Designing a minibinder for a bacterial hydrogenase maturation protease

This site on the protease is built largely from loops, where leucine, isoleucine and aromatic side chains lie among charged groups and exposed backbone. A binder has to cover the oily patches without leaving the polar groups short of partners. All structures and binding outcomes here are a model's predictions, not measurements.

Target sequence: MSDEGRAEEGIEGQRRLAVIGLGNVLMGDDAFGPTVMGAVDAQYEFPPEVAVLDLGTPGLDLTPYLLGLDAAVIVDTVNASGAAGTIVLYRRDEILKTPPQPRLSPHDPGLKEALLTVAFAGGGPREVLLIGVVPGKVTTGIGLTAAVRAAVAEAAAEVVRELARLGVRARSRSPQSPPDLWWERP

Starting binder, 91 residues: DEVREEARRAFEELFERFLRKLKRAGNPDDEEDYLEILMEFEDEFSDILDEFVEKFGLSRDLLIEMNQLHRKMMSELFEFVKNKREKRKRR

The binder meets the target with its second and third helices. Each trial edits the parent, meaning the best design so far, and is compared with it. Residues belong to the binder unless marked as the target's.

1. Problem: What does L49A+I64V+M74W do? Leu49 grazes target Tyr65, Ile64 rests on target Leu53, and Met74 lies against target Trp182. Solution: The design ranks far lower, and the starting design remains the parent. No reliable binding pose emerges, so contacts cannot say whether the two smaller side chains or the bulky tryptophan matter more.

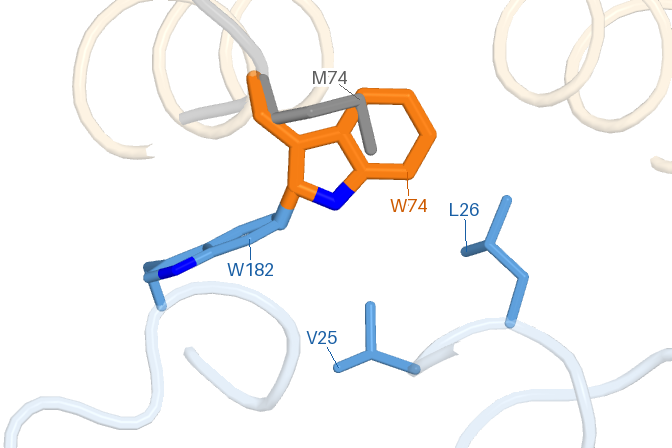
M74W near target Val25, Leu26 and Trp182, with the old side chain gray, the new one orange and target residues blue. Throughout, dashed lines are the polar contacts of just the one model drawn; the text counts only contacts that most of the models share.

2. Problem: How does L35R+S75G fare, where Leu35 sits against target Thr140 and Ile142, and Ser75 against target Trp182? Solution: Predicted affinity is much lower, and the complex cannot be placed with confidence. Arginine may bring charge into a mostly nonpolar contact, and glycine may loosen the third helix.

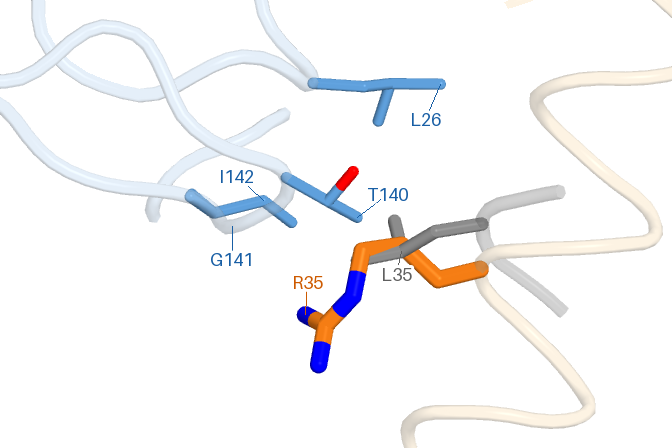
L35R beside target Leu26, Thr140, Gly141 and Ile142.

3. Problem: What follows from D50S+R60Y+L63H? Asp50 brushes target Gly59 and Asp61, Arg60 touches target Leu69 near the like-charged target Arg16, and Leu63 covers target Pro64 and Tyr65. Solution: The ranking is about the same, so the parent stays. Tyr60 and His63 both meet target Pro64 and Tyr65, and His63 adds a backbone hydrogen bond to the latter. Removing the like-charge pairing brings no evident gain in this combination.

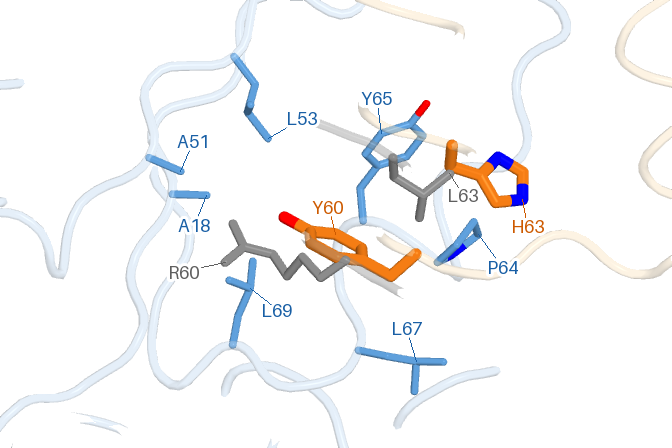
R60Y+L63H with target residues including Leu53, Pro64, Tyr65 and Leu69.

4. Problem: Leu38 only skims target Leu26, Asp50 target Gly59 and Asp61, and Val53 target Pro64. What happens with L38K+D50N+V53L? Solution: The modelled interaction gets much weaker. Lys38 now presses on target Leu26 and Leu53 on target Pro64, while Asn50 stays peripheral. A charge beside leucine may be costly, as may Arg60 now touching target Arg16.

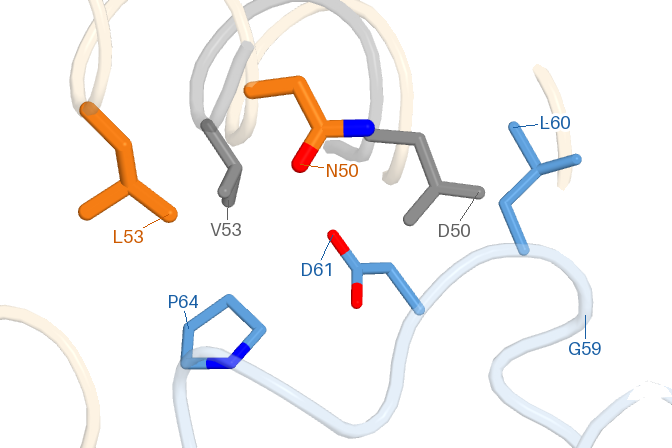
D50N+V53L near target Gly59, Leu60, Asp61 and Pro64.

5. Problem: What is the effect of L38W+F78Y+K82Y? Leu38 skims target Leu26, Phe78 nestles among target Leu26, Ile142, Trp182 and Trp183, and Lys82 hydrogen-bonds to the backbone of target Pro186. Solution: This design is predicted to bind far worse. Trp38 reaches target Leu26, and Tyr82 rests on target Pro186 without the hydrogen bond. Tyr78 bonds to the backbone of target Trp183 but leaves target Leu26, suggesting that a hydroxyl displaces the ring from its hydrophobic seat.

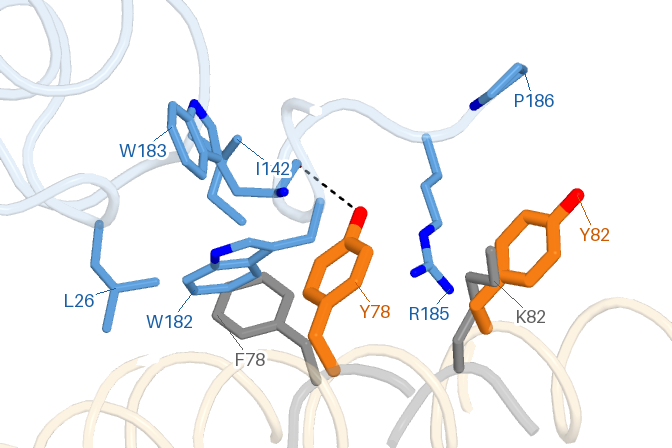
F78Y+K82Y with target Leu26, Ile142, Trp182, Trp183, Arg185 and Pro186.

6. Problem: With Leu63 on target Pro64 and Tyr65, and Met74 on target Trp182, what does L63I+M74Y do? Solution: It ranks far lower. Ile63 keeps only target Tyr65, Tyr74 stays on target Trp182, and Arg71 loses its salt bridge to target Asp54. A rigid ring may fit less easily than flexible methionine, though either edit could be responsible.

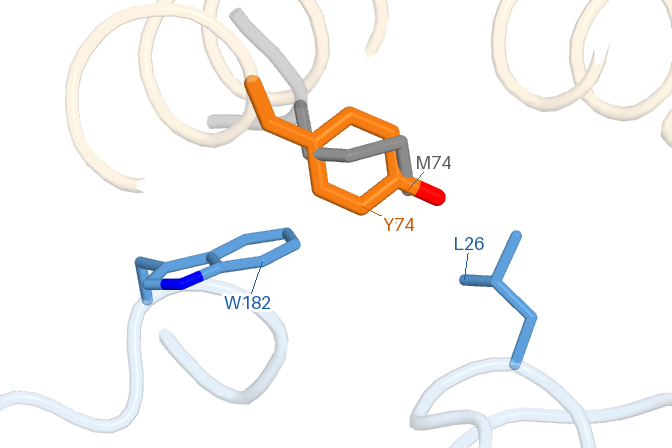
M74Y beside target Leu26 and Trp182.

7. Problem: What comes of L38I+L49F+F78H? Leu38 and Leu49 lightly touch target Leu26 and Tyr65 respectively, while Phe78 fills the hydrophobic cluster around target Trp182. Solution: The edits are predicted to impair binding greatly. Ile38 gains target Leu26 and Phe49 gains target Leu60 and Tyr65, but His78 retains only target Trp182. The smaller, more polar ring probably leaves the cluster poorly filled.

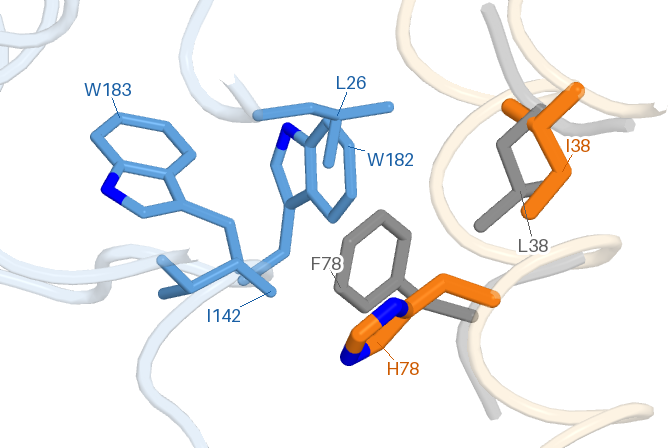
F78H+L38I with target Leu26, Ile142, Trp182 and Trp183.

8. Problem: How does L63I+M74H compare, replacing the leucine on target Pro64 and Tyr65 and the methionine on target Trp182? Solution: Predicted affinity drops sharply. Ile63 keeps both partners and His74 adds target Leu26, but Asn67 loses its hydrogen bond to the backbone of target Asp54. Every ring tried at position 74 appears in a losing design, hinting at a shape constraint.

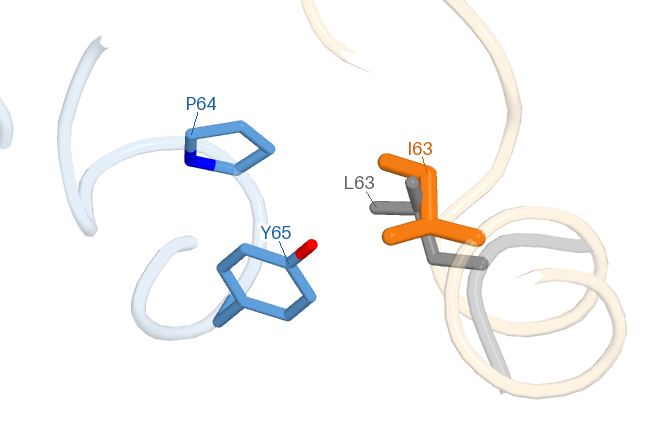
L63I against target Pro64 and Tyr65.

9. Problem: Met39 contacts target Leu26 and Met27, Glu42 target Thr57, and Ser75 target Trp182. What does M39F+E42L+S75T bring? Solution: The modelled interaction becomes far weaker. Phe39 adds target Asn24, Leu42 moves to target Leu26 and Pro58, and Thr75 stays on target Trp182. Glu79 gains a salt bridge to target Arg185 as Arg71 leaves target Asp54, so the larger hydrophobic groups may be shifting the fit.

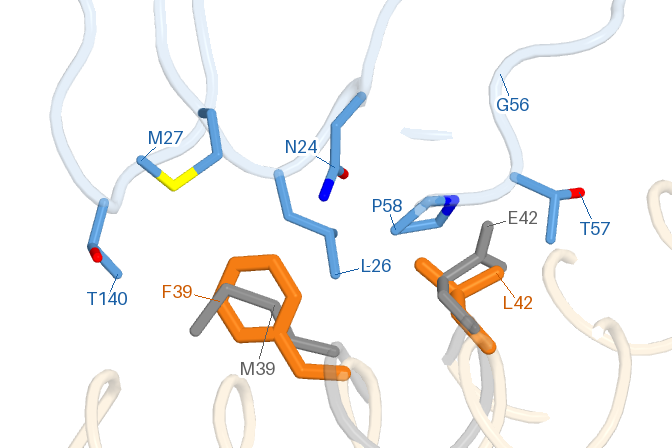
M39F+E42L near target Asn24, Leu26, Met27, Thr57 and Pro58.

10. Problem: What about E42L+L63V+E79I, where Glu42 touches target Thr57, Leu63 covers target Pro64 and Tyr65, and Glu79 grazes target Arg185? Solution: The design ranks lower. Leu42 meets target Pro58, Ile79 remains marginal, and Val63 loses target Pro64. Valine may be too short to span that patch, and leucine at 42 offers no side-chain hydrogen bond.

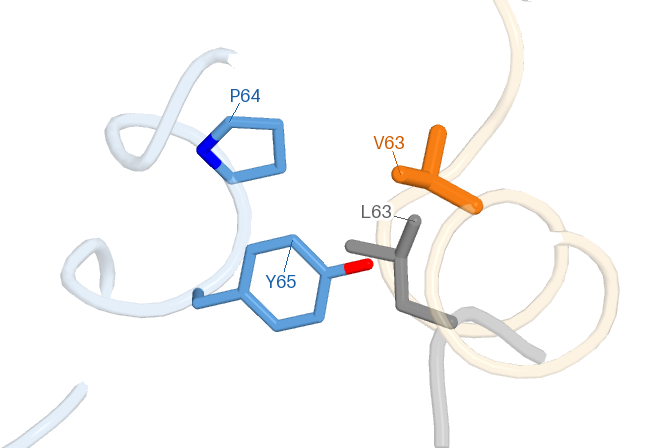
L63V beside target Pro64 and Tyr65.

11. Problem: Glu42 lies against target Thr57, and Asp43 has no lasting target contact. What does E42Q+D43S do? Solution: It is predicted to improve binding and becomes the parent. Gln42 hydrogen-bonds to target Asn24 and rests on target Leu26, while Ser43 makes no stable contact. A neutral amide plausibly suits this partly oily spot, though shedding negative charge at either position could also help.

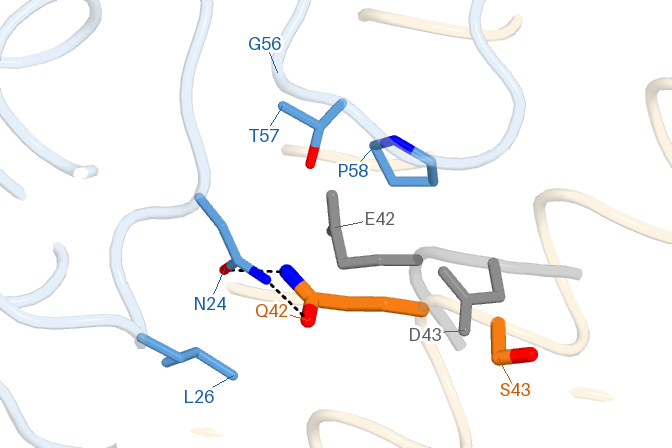
E42Q+D43S near target Asn24, Leu26, Gly56, Thr57 and Pro58.

12. Problem: What results from S75K+K82Y+R85E? Ser75 touches target Trp182, Lys82 rests on target Pro186 and bonds to its backbone, and Arg85 has no regular partner. Solution: Predicted affinity is higher, making this the new parent. Lys75 keeps target Trp182 and forms a salt bridge with target Asp180, while Glu85 forms one with target Arg185. Tyr82 lies along target Trp183 through Pro186, hydrogen-bonding to the backbone of target Trp183. Together they appear to complement the target's tail in charge and shape. K82Y also appeared in trial 5, so its company evidently matters.

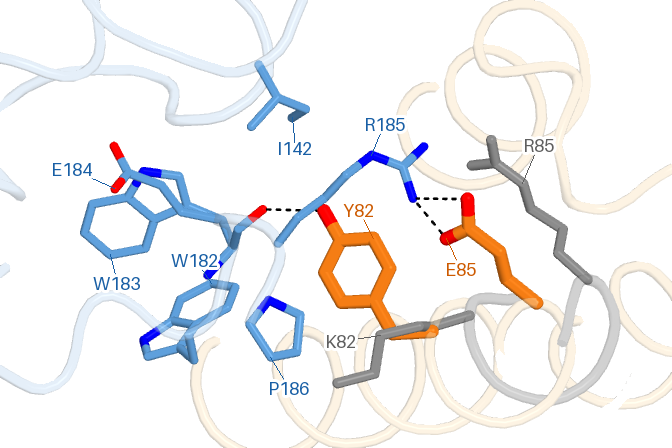
K82Y+R85E with target Ile142 and Trp182 through Pro186.

13. Problem: How does M39F+S46A+L63H fare? Met39 now touches target Leu26 and Thr140, Ser46 has no stable contact, and Leu63 covers target Pro64 and Tyr65. Solution: Predicted binding is essentially unchanged, and the parent stays. Phe39 adds target Met27, Ala46 remains unengaged, and His63 keeps leucine's partners with a backbone hydrogen bond to target Tyr65. Phenylalanine at 39 seems tolerable, making it a less likely cause in trial 9.

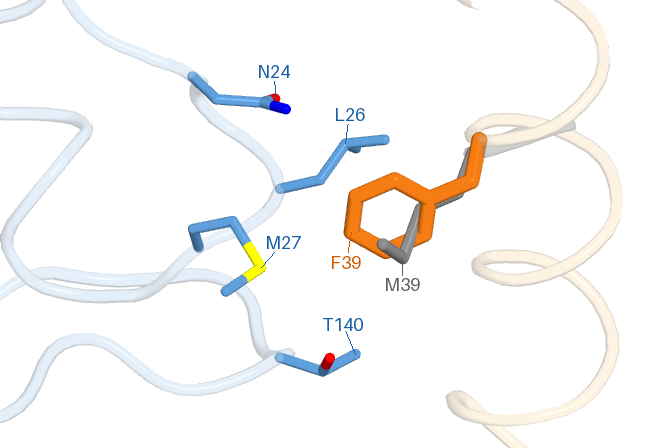
M39F among target Asn24, Leu26, Met27 and Thr140.

14. Problem: Gln42 bonds to target Asn24 and touches target Leu26, while Leu63 sits on target Pro64 and Tyr65. What does Q42N+L63I do? Solution: The design is predicted to bind worse. Ile63 keeps its partners, but Asn42 scarcely reaches its own and loses the hydrogen bond. The amide probably needs glutamine's extra carbon, although isoleucine's branching may also count.

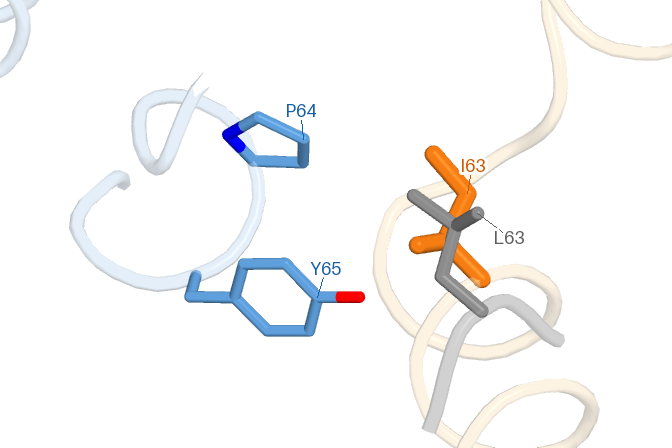
L63I next to target Pro64 and Tyr65.

15. Problem: What happens with S46D+V53Y+K75W? Ser46 and Val53 lack lasting contacts, while Lys75 pairs with target Asp180 and lies on target Trp182. Solution: It ranks far lower. Asp46 brushes target Thr57 and Gly59, and Tyr53 reaches target Pro64. Trp75 keeps target Trp182 but gives up the salt bridge, and Tyr82 loses target Trp183 and Glu184. A disturbed hold on the tail is a likely contributor.

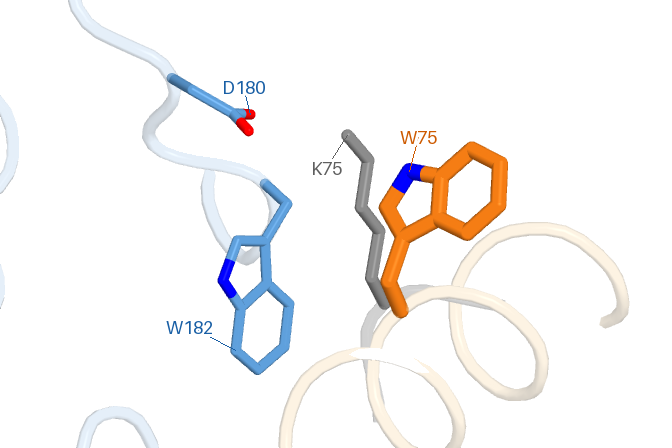
K75W beside target Asp180 and Trp182.

16. Problem: With Leu35 on target Thr140, Gly141 and Ile142, and Leu63 on target Pro64 and Tyr65, what does L35I+L63H change? Solution: Predicted affinity holds about level, so the parent is retained. Ile35 adds target Leu26, and His63 again makes its backbone hydrogen bond to target Tyr65. Position 35 seems to accept either aliphatic shape.

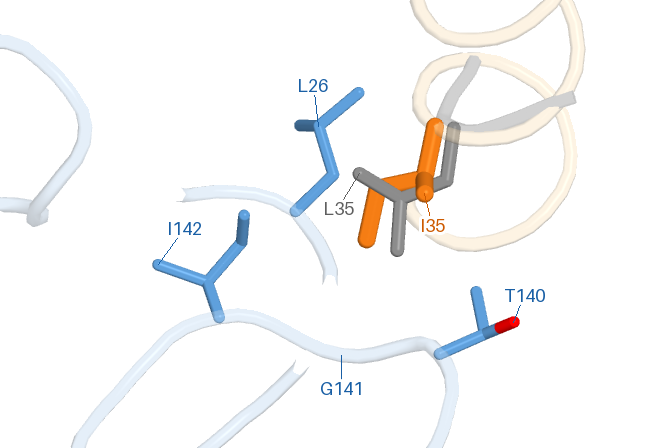
L35I with target Leu26, Thr140, Gly141 and Ile142.

17. Problem: What does S46A+R71K do, given that Ser46 has no regular partner and Arg71 forms a salt bridge with target Asp54? Solution: The two designs rank about equally, and the parent stays. Ala46 is still unengaged, and Lys71 trades target Asp54 for target Trp182. The salt bridge appears replaceable, so its loss may not explain trials 6 and 9.

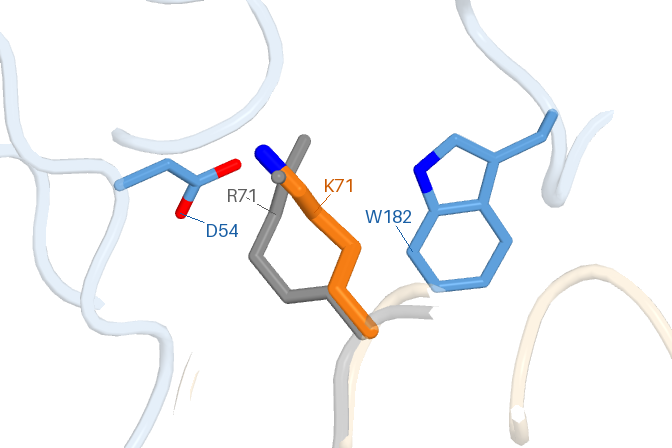
R71K near target Asp54 and Trp182.

18. Problem: Gln42 bonds to target Asn24 and touches target Leu26, and Asn67 now hydrogen-bonds to target Tyr65. What follows from Q42T+N67M? Solution: The modelled interaction gets weaker. Thr42 merely grazes target Thr57, and Met67 lies against target Leu55 and Tyr65. Both hydrogen bonds disappear, and the added nonpolar contact apparently fails to compensate.

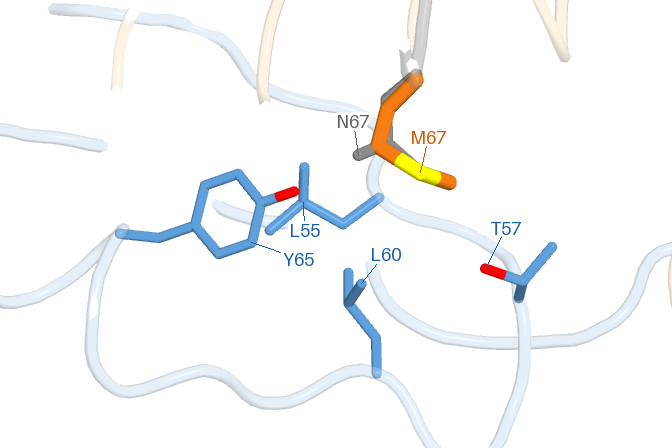
N67M with target Leu55, Thr57, Leu60 and Tyr65.

The best design overall comes from trial 12 and carries E42Q+D43S+S75K+K82Y+R85E. It ranks far higher than the start, with a confidently predicted interface.

Final binder: DEVREEARRAFEELFERFLRKLKRAGNPDDEEDYLEILMEFQSEFSDILDEFVEKFGLSRDLLIEMNQLHRKMMKELFEFVYNKEEKRKRR

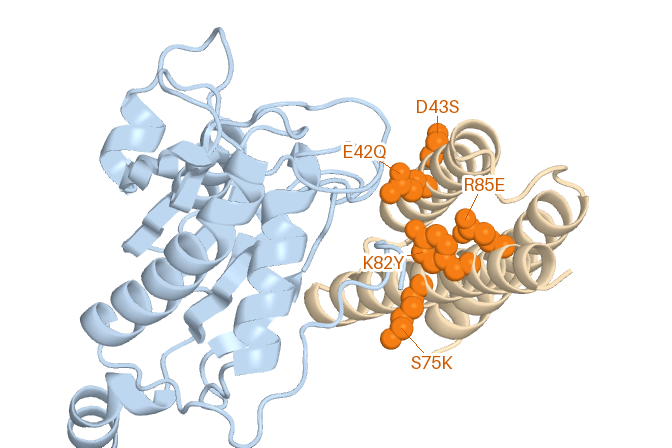
The final complex, with the target pale blue, the binder pale orange and side chains that differ from the start as orange spheres.

The predictions favor a hydrophobic center: Phe78 among target Leu26, Ile142, Trp182 and Trp183, flexible Met74 beside it, leucine or isoleucine at 35, and methionine or phenylalanine at 39. At the other end, leucine or histidine at 63 covers target Pro64 and Tyr65. They also favor polar groups with the reach to find partners: Gln42 for target Asn24 and Asn67 for target Tyr65. Along the tail, they favor Lys75 opposite target Asp180, Glu85 opposite target Arg185, and Tyr82 against target Trp183 through Pro186.

The predictions disfavor designs with rings at 74, polar rings at 78, arginine at 35, tryptophan at 75, isoleucine or valine at 63, shorter or nonpolar side chains at 42, or larger ones at 53. Because edits always came in groups, each preference is an inference. Across the trials, extra contact alone is a poor guide to predicted affinity, and matching charge, polarity and length to the neighboring target residue looks more useful.